The target is a DUF3144 domain-containing protein from Pseudomonas.

Target sequence: MDVVAFKQFINDQIQLFAEKLGDAKHSSNDGVSLGKLTFYLAVRQSIDKKASEQDMGLVGAFNDTLQALGMVEPGKTFMSKLDT

Starting minibinder sequence: SNKEEVKKLAIKYIQQAQEILQDPNIESFSISEFENMIDKLIDVRKLLKKYAPDDSQAKYLTSQIETLERQLEIRVVVKEAKEKKEKEKEENN

Predicted starting complex, target first:
Amino acid sequence: MDVVAFKQFINDQIQLFAEKLGDAKHSSNDGVSLGKLTFYLAVRQSIDKKASEQDMGLVGAFNDTLQALGMVEPGKTFMSKLDT
Amino acid sequence: SNKEEVKKLAIKYIQQAQEILQDPNIESFSISEFENMIDKLIDVRKLLKKYAPDDSQAKYLTSQIETLERQLEIRVVVKEAKEKKEKEKEENN
Repeated sequence: MDVVAFKQFINDQIQLFAEKLGDAKHSSNDGVSLGKLTFYLAVRQSIDKKASEQDMGLVGAFNDTLQALGMVEPGKTFMSKLDT
Repeated sequence: SNKEEVKKLAIKYIQQAQEILQDPNIESFSISEFENMIDKLIDVRKLLKKYAPDDSQAKYLTSQIETLERQLEIRVVVKEAKEKKEKEKEENN
């Protein structure tokens, strides 16, 4: 997956959970949709170099978790898994 | 001072964002109106970091600003999704 496809995936996820959050029929899942939307927005802002410190903290914690699991090399981000 | 001027501006923009988010007619706001408020918040957050980096009140204001930015961003993407869905219905009729 290259960076263009990854950005499209992130935008598709944002669209999906924005739809779910705006739909009254999904009120029982609002917390899940909000949590996922919050994370995907933080990732998009990070890609666009517009991340707040809170966004950097959220995405950074996820990345640290992947490094602890051996899925991402120390000193690198999960973005290093994208094809150039 | 530039620090005190930026803190005053931050308080003003925080109040404006809170008024939008608490407005009973929030559904009547356009995407452009939400985005303009987000841009103001981003700009003043950057000014706080530049002119008041170690100021405890500025750190508190920055945290409030980041929360409000996220709340407004959620309003933008929800409204974008609704408008796209309504446009698809019109095209199918």

All structures and binding outcomes here come from prediction, and none has been measured.

Grafting V77F/V78Y/A81S/K82H onto the starting design is predicted to loosen its grip on the target greatly. In the starting binder, these positions line one face of helix 3. Val77 rests on target Ile14, Ala18 and Leu37, Val78 on Ala18 and Leu21, Ala81 on Ala18 and Glu19, and Lys82 on Gly22. The variant has no reliable bound arrangement. Aromatic rings may be too bulky for this close fit, though no change is tested alone.

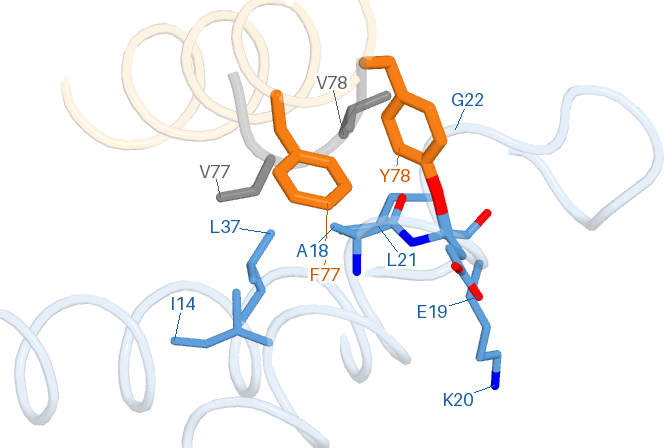
V77F and V78Y near target Ile14, Ala18, Leu21 and Leu37, with old side chains in gray, new ones in orange and target residues in blue. Only one of the repeated predictions is pictured each time, with dashes for its possible hydrogen bonds; the text follows the consensus of the predictions, so the two can differ.

The E66D/R70V candidate is set against the starting design, and its predicted binding is superior. Earlier in helix 3, binder Glu66 hydrogen-bonds to the backbone of target Glu53 and Gln54, close to Glu53's negative charge. The shorter Asp66 gives up those bonds but still lies against Ser52 and Gln54. Arg70 contacts target Leu41 and forms a salt bridge with Asp55, whereas Val70 only grazes Thr38, Gln54 and Asp55. Shorter side chains may let the helix settle more comfortably, despite the lost bonds. Both changes are kept.

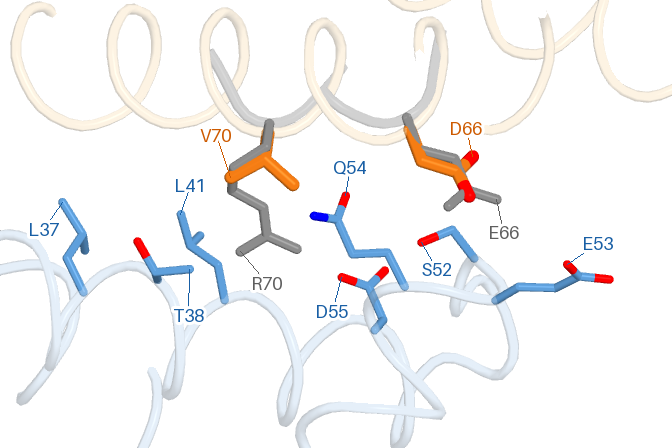
E66D and R70V beside target Leu41, Ser52, Glu53, Gln54 and Asp55.

Should T67E/E73Q/V77N/K85Y be adopted, the target is expected to be held far more weakly. In the best design so far, Thr67 makes a backbone hydrogen bond with target Gln54, Glu73 pairs with target Arg44, and Lys85 has no lasting partner. The candidate yields no dependable complex. Removing the salt bridge and placing polar Asn77 against a hydrophobic patch are both plausible costs.

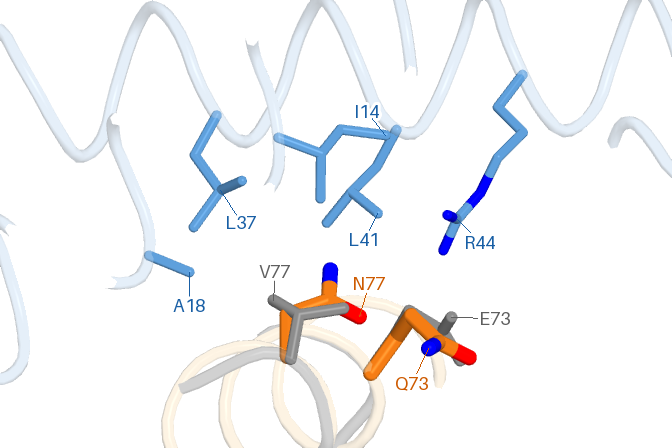
V77N and E73Q, overlaid on the earlier design's pose, near target Ile14, Leu37, Leu41 and Arg44.

In terms of predicted binding, V70T is an improvement over the best design so far, and it is carried forward. Like valine, threonine only brushes target Thr38 and Asp55, but its hydroxyl probably suits these polar neighbors better. Binder Ser63 also gains side-chain and backbone hydrogen bonds with target Gln54, so the benefit may be indirect. It comes even though binder Asp66 now lies near the like charge of target Glu53.

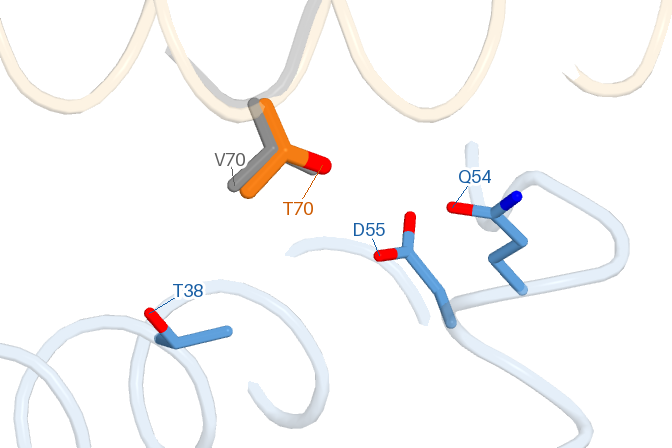
V70T next to target Thr38, Gln54 and Asp55.

R45P/D66E/I74S/V77W comes out far weaker in prediction than the best design so far, with no trustworthy placement on the target. Several explanations compete. Proline may disrupt binder helix 2, serine cannot replace Ile74's hydrophobic contact with target Leu34 and Leu37, and tryptophan may overfill Val77's site. Glu66 also restores the longer acid beside target Glu53.

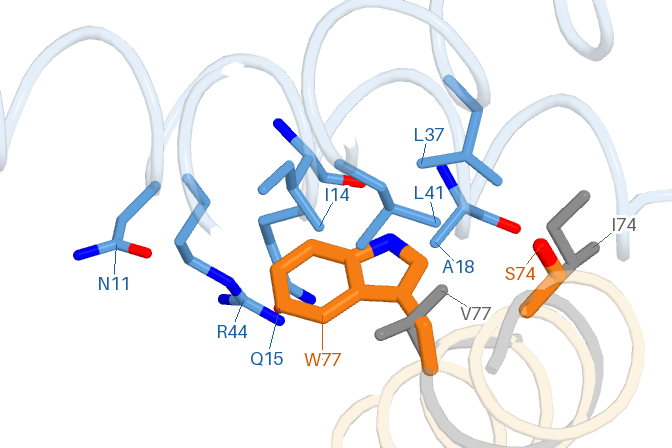
V77W and I74S, overlaid on the earlier design's pose, near target Ile14, Ala18, Leu37 and Leu41.

Following S63A/V78I/K84R/K85Q, the modelled complex is about equally stable. Binder Ala63 loses the side-chain bond to target Gln54 but keeps the backbone one. Ile78 stays on target Leu21 while leaving Ala18, Arg84 leans more fully on Gln15, and the light touch from position 85 shifts from Asp23 to Glu19. These changes are either individually mild or offsetting, and none is kept.

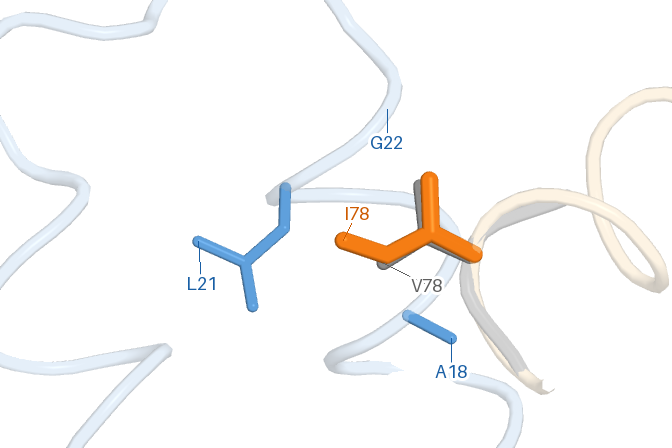
V78I beside target Ala18, Leu21 and Gly22.

Introducing R45L into the best design so far is predicted to loosen its grip. Arg45, on binder helix 2, only skims target Ser52, and leucine makes no sustained contact. So faint a contact hardly explains the loss. Arginine's positive charge may help near the target's acidic Glu53 and Asp55.

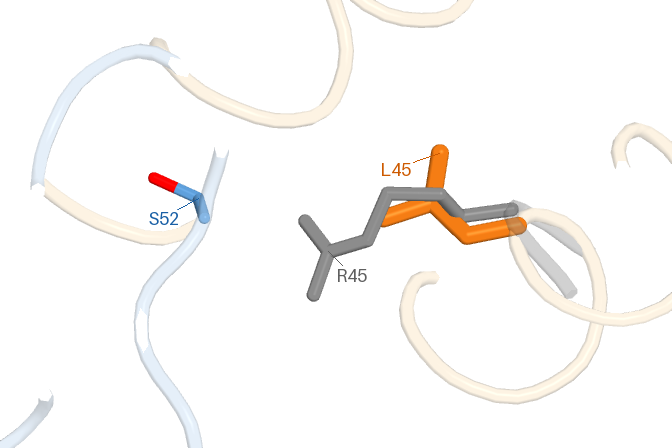
R45L near target Ser52.

When the D66S/V77K candidate is compared with the best design so far, its computed binding is far inferior. Binder Ser66 only grazes the target's Ser52 to Gln54 stretch, and Thr67 loses its hydrogen bond to Gln54. Lys77 reaches target Ile14 and Leu41 but abandons Ala18 and Leu37. A long, charged side chain is probably a poor match for that hydrophobic site, although either change could be responsible.

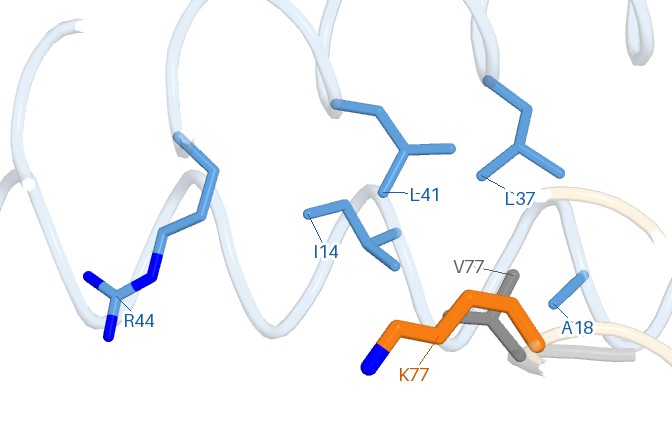
V77K among target Ile14, Ala18, Leu37, Leu41 and Arg44.

With E19A/E73L/K87G/E91A, the target is expected to be held more tightly, and the whole set is retained. Binder positions 19, 87 and 91 have no persistent target contact before or after. At position 73, glutamate's hydrogen bond to target Gln45 gives way to leucine lying against the same residue. That is the most direct candidate for the gain, but the changes also make the binder less negative overall, and the effects cannot be separated.

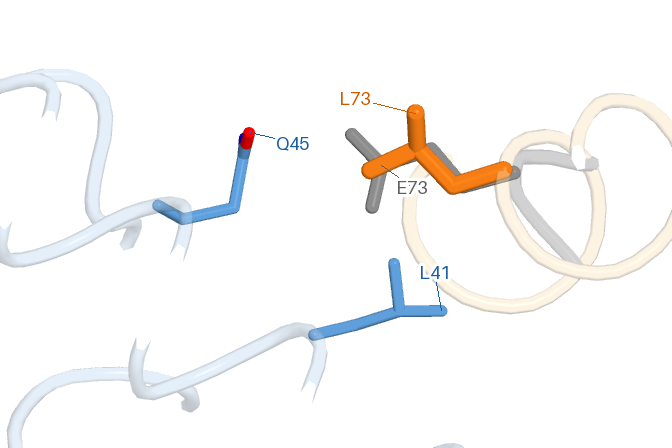
E73L beside target Leu41 and Gln45.

For predicted binding, V77I is a large step backward from the best design so far. Binder Val77 now nestles among target Ile14, Ala18, Leu37 and Leu41, while isoleucine keeps only Ile14 and Leu41. Binder Glu69 and Leu73 also lose their hold on target Gln45. One extra methylene group appears enough to unseat this part of the helix, suggesting that size matters here even when hydrophobic character is preserved.

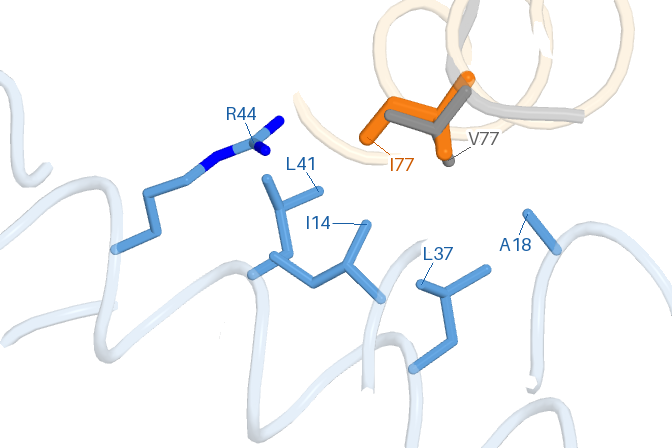
V77I among target Ile14, Ala18, Leu37, Leu41 and Arg44.

E27D and the best design so far are roughly equivalent in predicted binding. This binder loop position has no steady contact with the target as either acid, and the charge is unchanged. Glu27 stays.

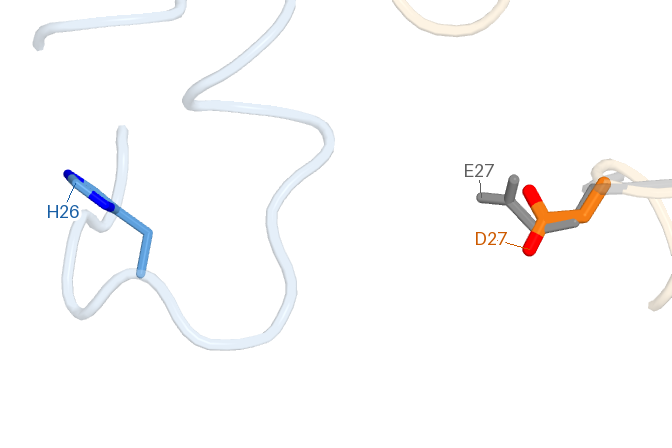
E27D with target His26.

After R45E/L73F/A81L/K82E, the complex is predicted to be much less stable, and no convincing bound structure emerges. Leucine may crowd the spot where binder Ala81 meets target Ala18 and Glu19, and phenylalanine enlarges the side chain facing target Gln45. The charge reversals at binder positions 45 and 82 put acids near target Ser52 and Gly22, each of which has an acidic neighbor. Any of these could contribute.

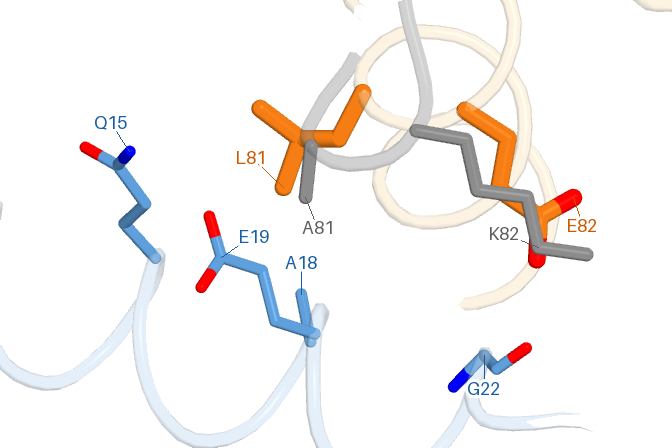
A81L and K82E facing target Gln15, Ala18, Glu19 and Gly22.

Adding D66E/K85L to the best design so far greatly loosens its modelled grip. Binder Glu66 recovers the hydrogen bonds to the backbone of target Glu53 and Gln54, still close to Glu53's charge. Leu85 trades lysine's salt bridge with target Asp23 for contact with Glu19, and binder Glu69 loses its bond to Gln45. The regained bonds evidently do not offset the costs, which could arise at either position.

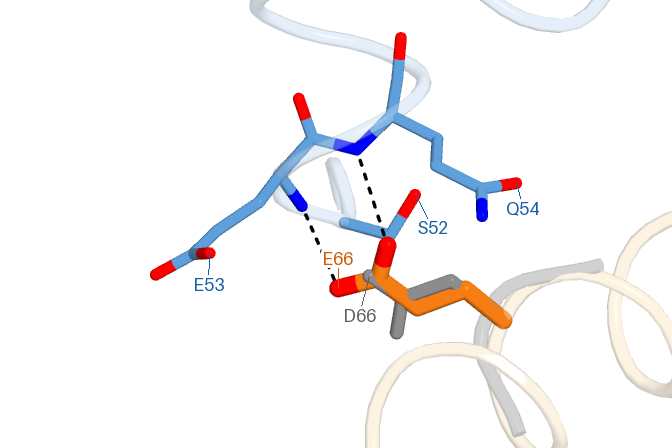
D66E beside target Ser52, Glu53 and Gln54.

Set against the best design so far, the D66Y/R75N/V78W/A81F candidate shows far inferior predicted binding and no credible docking arrangement. Binder Arg75 has no regular target partner to lose. The other changes put large rings where compact residues meet target Ser52 and Gln54, or Ala18 and its neighbors, so crowding is a likely explanation.

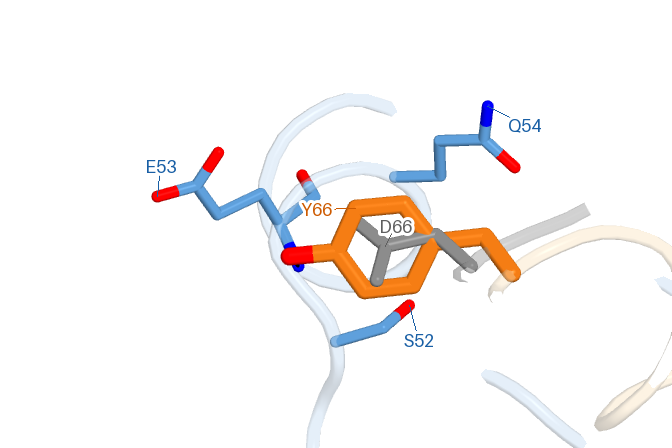
D66Y beside target Ser52, Glu53 and Gln54.

If E5K/T70R/L73E/K84R is adopted, the target is predicted to be held more weakly. Binder position 5 stays out of contact. Arg70 regains target Leu41 and the salt bridge with Asp55, but Glu73 scarcely reaches Gln45, and Arg84 lacks lysine's hydrogen bond to Gln15. Binder Val77 also loses target Leu41, and Glu69 loses Gln45. As earlier, a salt bridge from position 70 does not ensure a better interface.

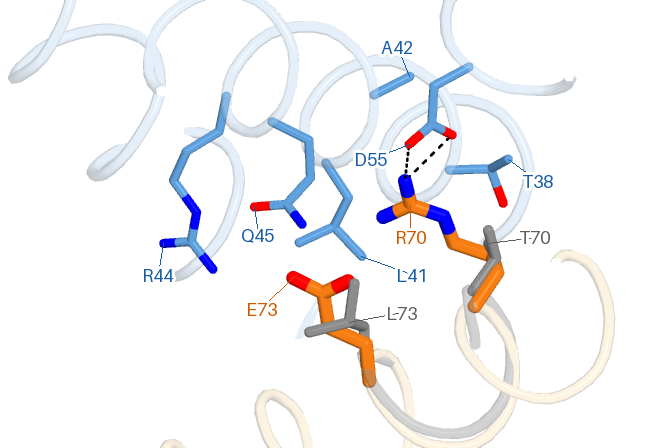
T70R and L73E near target Thr38, Leu41, Arg44, Gln45 and Asp55.

In computed binding, E27K/R45Y/S63H/K82T is a step down from the best design so far. Binder Lys27 makes no stable contact, and Tyr45 only brushes target Glu53. His63 forfeits serine's hydrogen bonds to target Gln54, Thr82 no longer reaches Gly22, and binder Glu69 again loses Gln45. A new salt bridge between binder Lys49 and target Glu53 apparently cannot compensate.

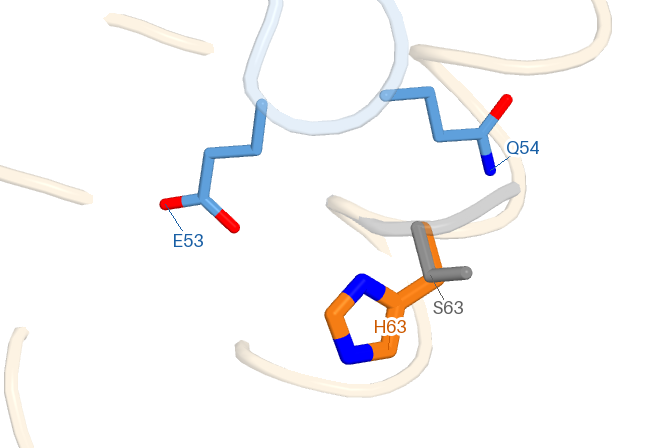
S63H next to target Glu53 and Gln54.

D66E/L73E is predicted to be far weaker than the best design so far. Binder Glu66 again bonds to the target backbone, and Glu73 lies on target Leu41 and pairs with Arg44. Meanwhile, binder Val77 loses Leu41 and Glu69 loses Gln45, so the new polar contacts may come at the expense of the surrounding fit. Every candidate that restores Glu66 fares much worse, which casts suspicion on it, although that change is never tested alone.

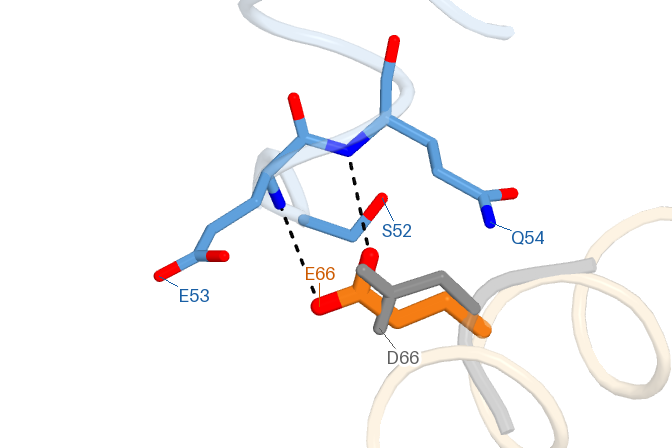
D66E with target Ser52, Glu53 and Gln54.

The best design overall carries E19A/E66D/R70T/E73L/K87G/E91A. It has a confidently modelled interface and is predicted to bind far better than the starting design.

Final sequence: SNKEEVKKLAIKYIQQAQAILQDPNIESFSISEFENMIDKLIDVRKLLKKYAPDDSQAKYLTSQIDTLETQLLIRVVVKEAKEKKEGEKEANN

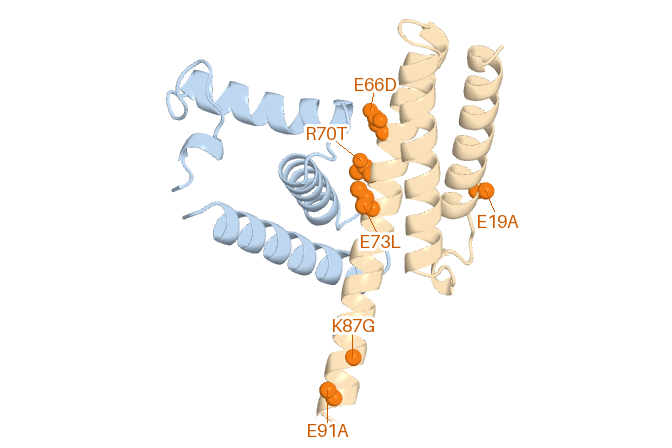
The final complex, with the target in pale blue, the binder in pale orange and side chains that differ from the start as orange spheres.

The predictions favor a binder that lays helix 3 closely along this target. At the center, they favor valine at binder position 77, against target Ile14, Ala18, Leu37 and Leu41, where even isoleucine is costly. Around it, the preferred design has aliphatic Ile74 on Leu37, Val78 on Ala18 and Leu21, and small Ala81 on Ala18 and Glu19. Isoleucine seems tolerable at 78.

Toward the target's Ser52 to Asp55 stretch, the predictions favor short polar side chains: Asp66, Thr70, and Ser63 and Thr67 bonding to Gln54. Arginine is preferred to leucine at binder position 45. Binder Glu69 and Leu73 hold target Gln45, and the Glu69 bond disappears in several weaker candidates. At the far end, binder Lys82, Lys84 and Lys85 meet target Gly22, Gln15 and Asp23, though the last two lysines appear replaceable in some settings.

The predictions argue against larger or polar residues at 77 and, on evidence from combined changes, against aromatic bulk along the contact face. They also discourage restoring the long charged Glu66, Arg70 and Glu73, whose hydrogen bonds and salt bridges seem to be worth less here than a close fit of the whole helix.